# Side-chain swaps in a minibinder for nucleoside 2-deoxyribosyltransferase

The target was nucleoside 2-deoxyribosyltransferase from Streptosporangiales.

Target sequence: MTSNGPRVFLAAPYTQWLDPSTRLVRADLRNRLNRLRGGLIEAGAHVFSAHHNERWGAEWLPAEECTPADFRAMRVADAVCAVVGSPASGGVAVELGWASALGKPVLAIMDDGADCTPLISGLHTITDVTYLEADMCWSDAFVESVIQATLTAAKTNTEAPSPGGAEARLGGTGYVGVSGR

Starting binder: HHPMTPRERRKARIAELIEEVQAGLPEMDSRTLREYASEIQWDLLEVPEPDIIEKLEALLRAVDAAIRRRR

Predicted complex (target, then binder):
């Protein structure tokens, strides 16, 4: 079965990253997210990205649509790769709170100048979090390290039983499959 | 003016996806196929209609087979 790769939730600031003249995510930030998403997909992962799904701002989803879609994706994700950007993002903070409560391992990119609530900087005390400091240019080596750490976290989550993230242990039971939500 | 509901927009987007993949499948490279496989996987979480689910599952099988052939 070639389509059973890990599911990755890619979180990043959104409204803070919009270019006011184009109303799209700034091109340099778009490139960074595309490099992460593309590398994960090339490695066989399935990536949820609100930025990509909403065409970087061109196809905005209203809150009543994006909130439940984001949460459904989070529920089935094997790992979260999150950019803790600057300025602080309420959306990322909420999604990391969901990840923690659902027992999802987190790969947190501390981007240059990242500013966040103490609940994000302390998240590792209650959640499986790896913090990686981004270089200013997001070198190819840095991007590759993020991809590999994210894939490793996804494998560990699916191979180990977790009370909060029971998808790995419950996935083999009959009627609780993905279609019954 | 009568804007589409969220459900109507989703169905329209999925119908376009299905047509796009079916029409382009013989010409797609491995990277494009993997991107569509990813998108189909997430769309399967969003659709309640059994007939659309069946179409998406068949499409995913075709995309997977195409990925295997290009390797």
């Amino acid at each position: 079965m070639t389509s059973n790769g890990p599911r990755v939730f890619l979180a990043a600031p959104y409204t803070q990253w919009l270019d006011p003249s184009t109303r799209l995510v700034r091109a340099d930030l778009r490139n960074r997210l595309n490099r992460l998403r593309g590398g994960l997909i090339e490695a066989g992962a399935h990536v949820f990205s609100a930025h990509h799904n909403e065409r970087w701002g061109a196809e905005w989803l209203p809150a009543e649509e994006c909130t439940p879609a984001d949460f459904r994706a989070m529920r089935v994700a094997d790992a979260v790769c999150a950019v803790v950007g600057s300025p602080a993002s309420g959306g990322v903070a909420v999604e990391l709170g969901w990840a923690s409560a659902l027992g999802k391992p987190v790969l947190a990119i501390m981007d240059d100048g990242a500013d966040c609530t103490p609940l994000i900087s302390g998240l590792h005390t209650i959640t499986d979090v790896t913090y990686l400091e981004a270089d200013m240019c997001w070198s190819d080596a840095f991007v590759e390290s993020v991809i590999q750490a994210t894939l490793t976290a996804a494998k560990t989550n699916t191979e180990a039983p977790s009370p909060g993230g029971a998808e790995a242990r419950l996935g083999g039971t009959g009627y609780v499959g993905v279609s019954g939500r | 003016h009568h804007p589409m509901t969220p459900r109507e927009r989703r169905k329209a987007r999925i119908a376009e996806l299905i047509e796009e993949v079916q029409a382009g499948l013989p010409e797609m490279d491995s990277r494009t196929l993997r991107e569509y496989a990813s998108e189909i996987q997430w769309d399967l979480l969003e659709v309640p209609e059994p007939d659309i689910i069946e179409k998406l599952e068949a499409l995913l099988r075709a995309v997977d087979a195409a990925i295997r052939r290009r390797r």

All structures and binding outcomes here were computed, not measured.

## Mutant 1

Scored arginine 7 to lysine, glutamine 41 to tryptophan and arginine 71 to glutamine in the binder. Predicted verdict: gain. Binder Gln41 had hydrogen-bonded to target Arg7 and the Ser3 backbone while touching His46; Trp41 instead lay against target Arg7, His46 and Val76. The broad ring plausibly helped, since the other two positions made no lasting contact, but it was not tested alone. This mutant became the current lead.

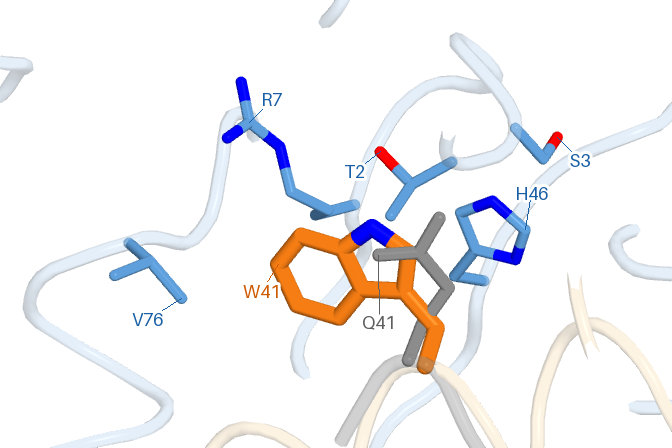
Glutamine 41 (gray) to tryptophan (orange), with target residues including Arg7, His46 and Val76 in blue. The close-ups each come from a single predicted structure, whose polar contacts are dashed; some don't hold up in repeat predictions, and the text doesn't count them.

## Mutant 2

In silico, glutamate 35 to glutamine, serine 38 to methionine and leucine 45 to tyrosine sharply lowered affinity. In the current lead, Glu35 paired with target Arg37, Ser38 hydrogen-bonded to the target's Val47 backbone, and Leu45 touched target Val76. The mutant could not be placed reliably, so crowding by the larger side chains was only a guess.

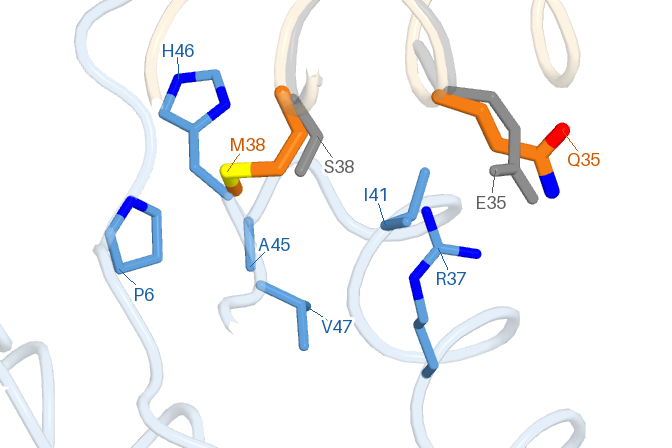
Serine 38 to methionine and glutamate 35 to glutamine, overlaid on the earlier pose near target Arg37, Ile41 and Val47.

## Mutant 3

Given tryptophan 42 to glutamate, the model expected diminished binding. Binder Trp42 had nestled among target Arg7, His46, Val47, Phe48, Ala73 and Val76. In a shifted pose, the glutamate touched target Phe48 and Asn53 and hydrogen-bonded to His52 and the Ser49 backbone. In this background, those bonds apparently did not repay the lost aromatic packing.

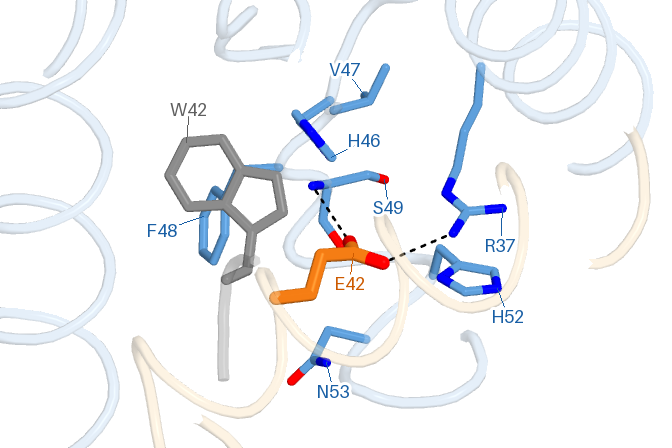
Tryptophan 42 to glutamate, with target Phe48, Ser49, His52 and Asn53.

## Mutant 4

With glutamate 35 swapped to phenylalanine, the binder was predicted to bind more strongly. The ring only grazed target Ile41, so its own packing explained little. The salt bridge to target Arg37 passed from binder Glu35 to Glu39, suggesting that a neighboring acid could take over that job. Phe35 joined the current lead.

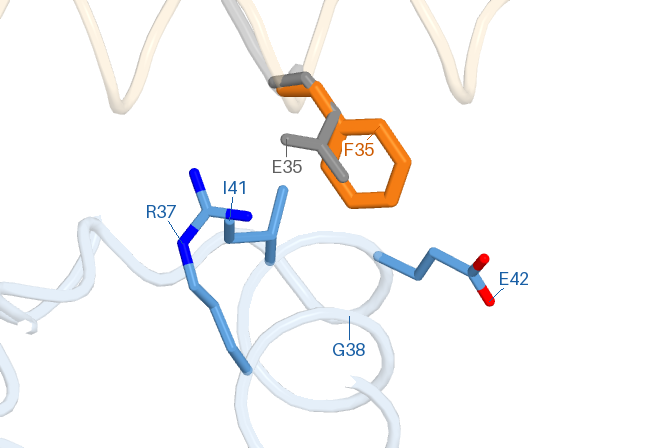
Glutamate 35 to phenylalanine, beside target Arg37 and Ile41.

## Mutant 5

For predicted binding, combining glutamate 39 to aspartate, glutamate 46 to alanine and valine 47 to alanine was detrimental. The shorter Asp39 still paired with target Arg37 but lost the hydrogen bond to His52, and Ala46 gave up the salt bridge to target Arg72. Either loss could have mattered; binder position 47 had no stable contact before or after.

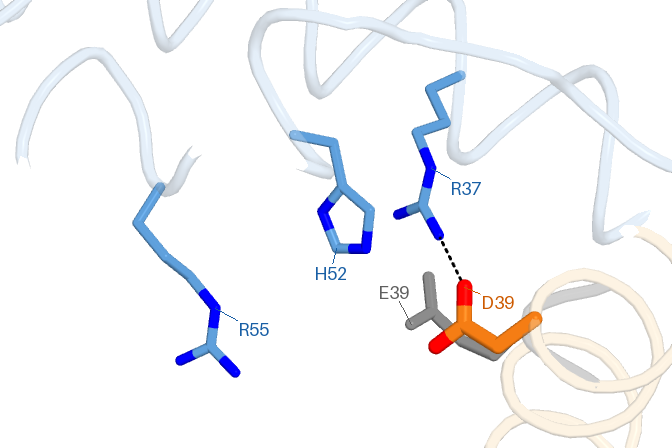
Glutamate 39 to aspartate, with target Arg37, His52 and Arg55.

## Mutant 6

The mutant carrying arginine 31 to leucine, glutamate 39 to lysine and glutamate 46 to aspartate was set against the current lead, and its modelled binding was inferior. Asp46 preserved the salt bridge to target Arg72, but Leu31 could no longer form one with target Glu42. Lys39 lost hold of target Arg37 and His52, probably because a positive charge suited that basic patch poorly.

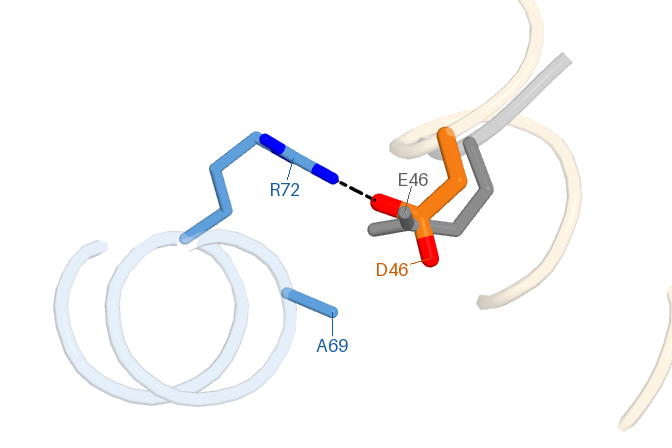
Glutamate 46 to aspartate, near target Ala69 and Arg72.

## Mutant 7

Scored proline 6 to isoleucine, alanine 37 to leucine and glutamate 39 to alanine. Predicted verdict: a large loss. Previously, Pro6 had rested on target Leu61 and Pro62, and Ala37 had brushed target His46. Ala39 lacked the carboxylate that had engaged target Arg37 and His52, but no trustworthy pose emerged, leaving the cause unresolved.

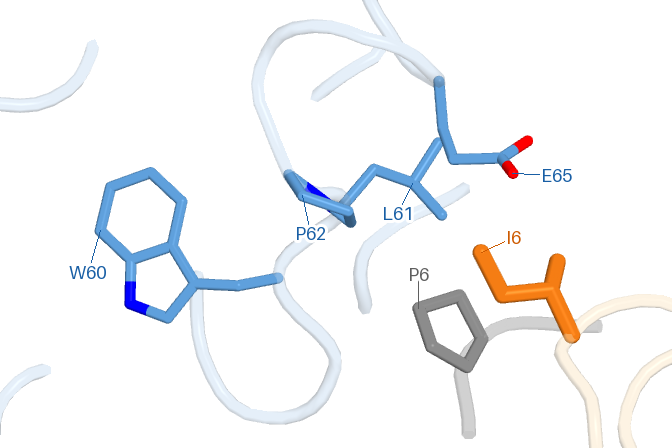
Proline 6 to isoleucine, overlaid on the earlier pose near target Leu61 and Pro62.

## Mutant 8

In silico, aspartate 64 to serine left affinity about unchanged. Binder Asp64 had hydrogen-bonded to target Thr2 and the Ser3 backbone, whereas the serine hardly reached Ser3. Bonds to this probably flexible end of the target seemed to be worth little. The current lead kept Asp64.

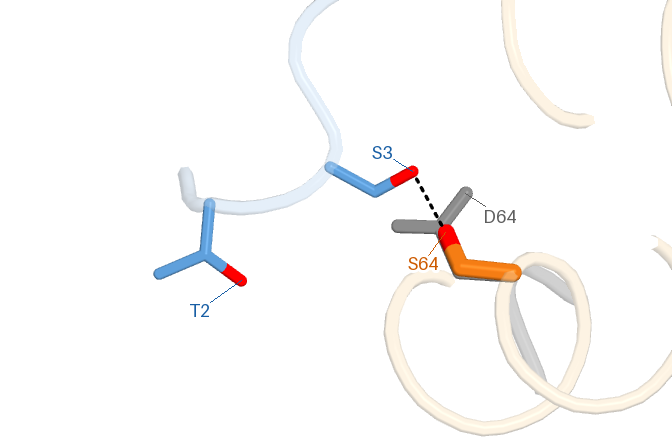
Aspartate 64 to serine, with target Thr2 and Ser3.

## Mutant 9

Given proline 6 to phenylalanine, glutamate 46 to arginine and aspartate 64 to threonine, the model expected greatly diminished binding. The pose moved, with Phe6 still on target Leu61 and Pro62 and now also on Glu65. Thr64 lost the hydrogen bonds that had seemed dispensable in mutant 8. The likelier culprit was Arg46, which replaced a salt bridge to target Arg72 with a like charge.

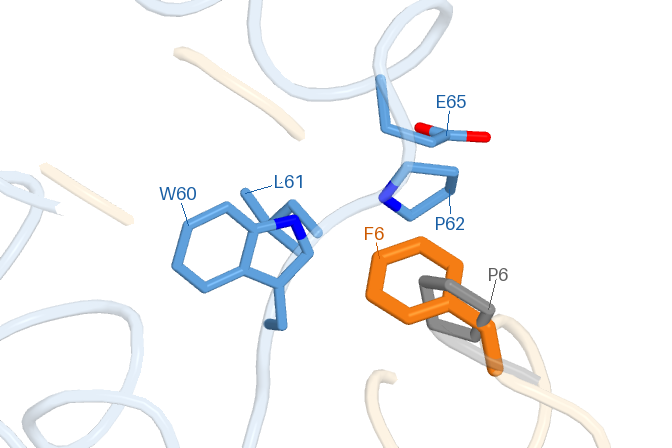
Proline 6 to phenylalanine, with target Leu61, Pro62 and Glu65.

## Mutant 10

After swaps of arginine 31 to proline, leucine 45 to valine and aspartate 64 to glutamate, the binder was predicted to bind far less strongly. Val45 touched target Arg72 as well as Val76, but binder Glu46 lost its salt bridge to that arginine. Pro31 could not pair with target Glu42, and Glu64 made no hydrogen bonds to the target. Proline and valine may also have destabilized the binder's second helix.

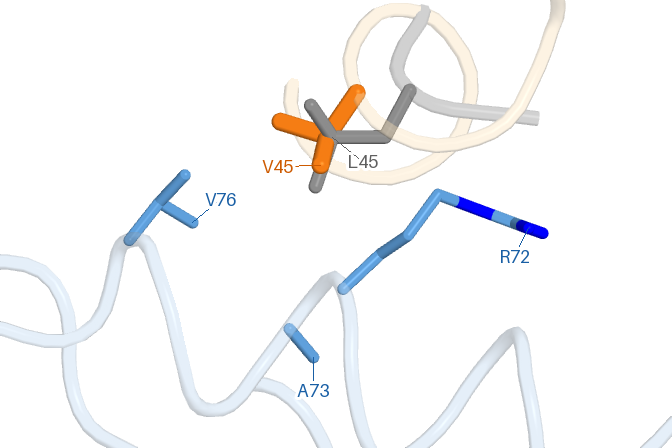
Leucine 45 to valine, with target Arg72, Ala73 and Val76.

## Mutant 11

For modelled binding, the combination of proline 6 to lysine, arginine 31 to threonine and phenylalanine 35 to leucine was detrimental. Lys6 left target Leu61 and Pro62 and sat near the like charge of Arg72. Thr31 offered target Glu42 a hydrogen bond in place of a salt bridge. Leu35 settled against target Ile41, but binder Glu39 lost its pairing with target Arg37. Poorer charge matching was a possible cause, although binder Arg9 regained a bridge to target Glu65.

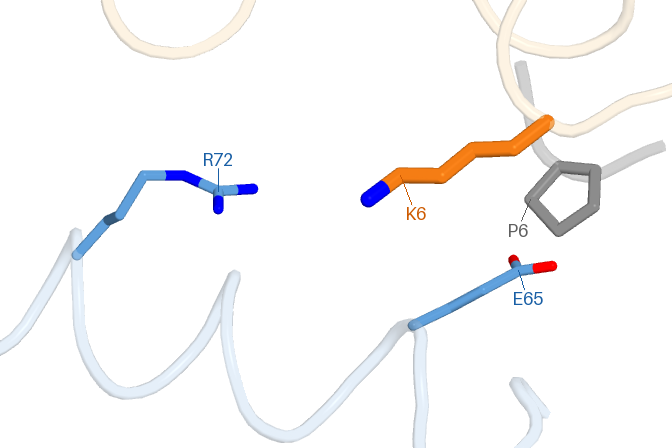
Proline 6 to lysine near target Glu65 and Arg72, with the old binder overlaid on the new pose.

## Mutant 12

The mutant with phenylalanine 35 to tyrosine, glutamate 39 to asparagine and tryptophan 42 to isoleucine was compared with the current lead, and its predicted binding was far inferior. The swaps removed both the charge facing target Arg37 and the large ring lying against target His46, Val47 and Phe48. That double loss was a reasonable suspect, but the pose was too uncertain to show new contacts.

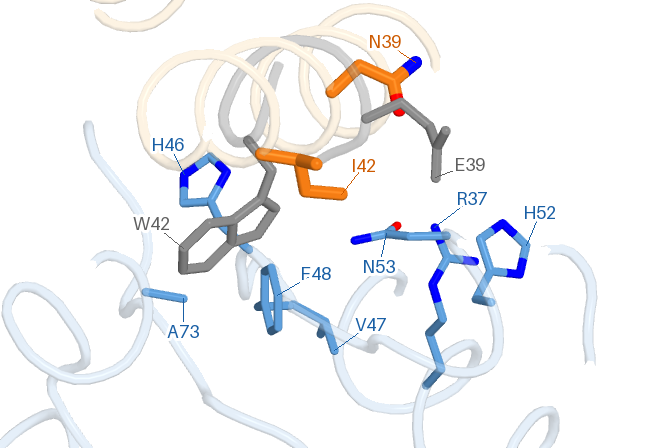
Tryptophan 42 to isoleucine and glutamate 39 to asparagine, with target Arg37, Phe48 and His52.

## Mutant 13

Scored tryptophan 42 to glutamate, glutamate 46 to alanine and arginine 70 to glutamine. Predicted verdict: gain. As in mutant 3, the binder shifted, and its Glu42 traded the tryptophan's broad packing for hydrogen bonds to target His52 and the Ser49 backbone, this time adding a backbone hydrogen bond with Asn53. Ala46 surrendered the salt bridge to target Arg72, and Gln70 made no lasting contact.

The same glutamate had lowered predicted binding alone, and Ala46 had appeared in a losing mutant. Perhaps a small, neutral residue at 46 suited the shifted pose, though Phe35 and Gln70 also distinguished this binder from mutant 3. All three swaps entered the current lead.

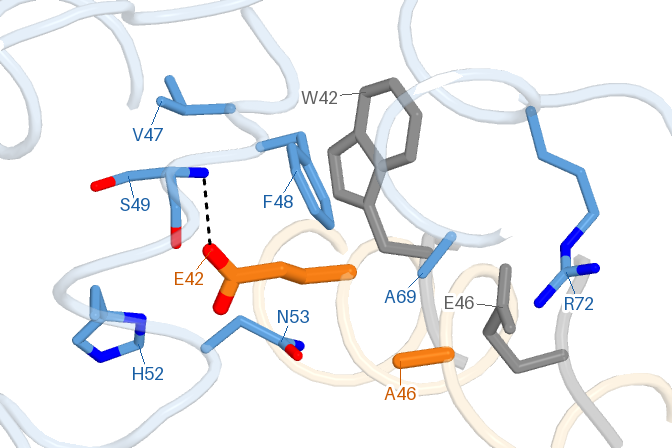
Tryptophan 42 to glutamate and glutamate 46 to alanine, with target Ser49, His52, Asn53 and Arg72.

## Mutant 14

In silico, arginine 13 to glutamate, glutamate 39 to alanine and arginine 68 to glutamine greatly lowered affinity. Binder position 13 switched its salt bridge from target Glu59 to Arg55, facing a like charge either way, and position 68 stayed out of steady contact. Ala39 forfeited salt bridges to target Arg37 and Arg55 and the hydrogen bond to His52, probably the costliest change.

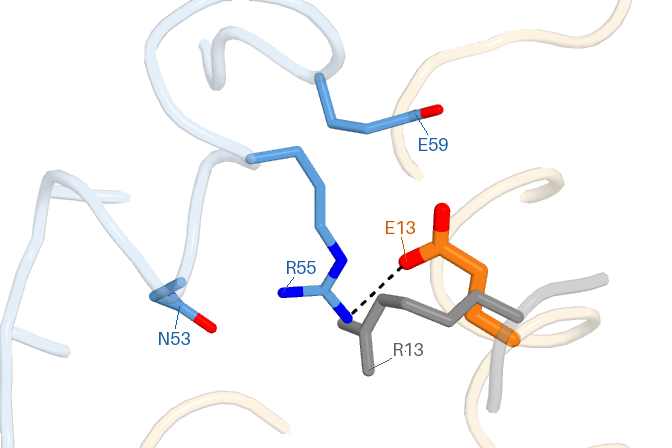
Arginine 13 to glutamate, with target Arg55 and Glu59.

## Mutant 15

With swaps of phenylalanine 35 to leucine, glutamate 39 to aspartate and leucine 45 to proline, the binder was predicted to bind about as strongly. Leu35 leaned on target Ile41. Asp39 held only target Arg37, but binder Glu42 picked up target Arg55, perhaps compensating. Pro45, despite proline's tendency to disrupt helices, kept contact with target Phe48 and the backbone hydrogen bond with Arg72. These swaps were not carried forward.

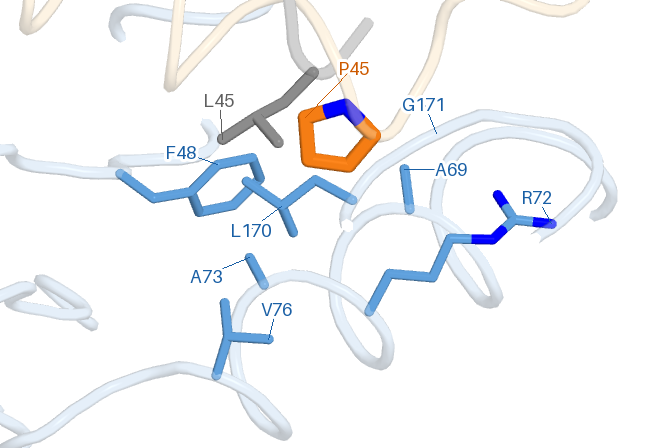
Leucine 45 to proline, with target Phe48, Ala69 and Arg72.

## Final design

The best design was mutant 13, which also carried the swaps from mutants 1 and 4. Its predicted binding was far better than the starting binder's, and its interface was modelled with confidence.

Final sequence: HHPMTPKERRKARIAELIEEVQAGLPEMDSRTLRFYASEIWEDLLAVPEPDIIEKLEALLRAVDAAIRRQQ

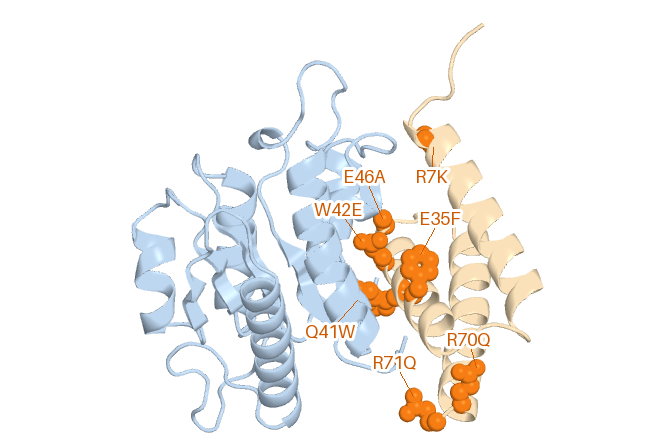
The final complex, with the target pale blue, the binder pale orange and side chains changed from the start as orange spheres.

## What the predictions favored

The binder's second helix carried most of the interface. The predictions favored an aromatic ring at 41 against target Arg7 and His46 through Phe48, and a nonpolar residue at 45 beside target Phe48. Phenylalanine beat glutamate at 35, and the small Ser38 kept its hydrogen bond to the target's backbone. An acid at 39 suited target Arg37; every mutant without one fared worse, though always alongside other swaps.

Binder positions 42 and 46 appeared coupled: tryptophan with an acid facing target Arg72 in one pose, or glutamate with alanine in the better, shifted pose. There, the first helix's Pro6, Arg9, Arg10 and Arg13 engaged the target loop around Glu59.

The predictions argued against positive charges facing target Arg37 or Arg72, and against replacing binder Trp42 with glutamate alone, while hydrogen bonds to the target's N-terminus appeared expendable.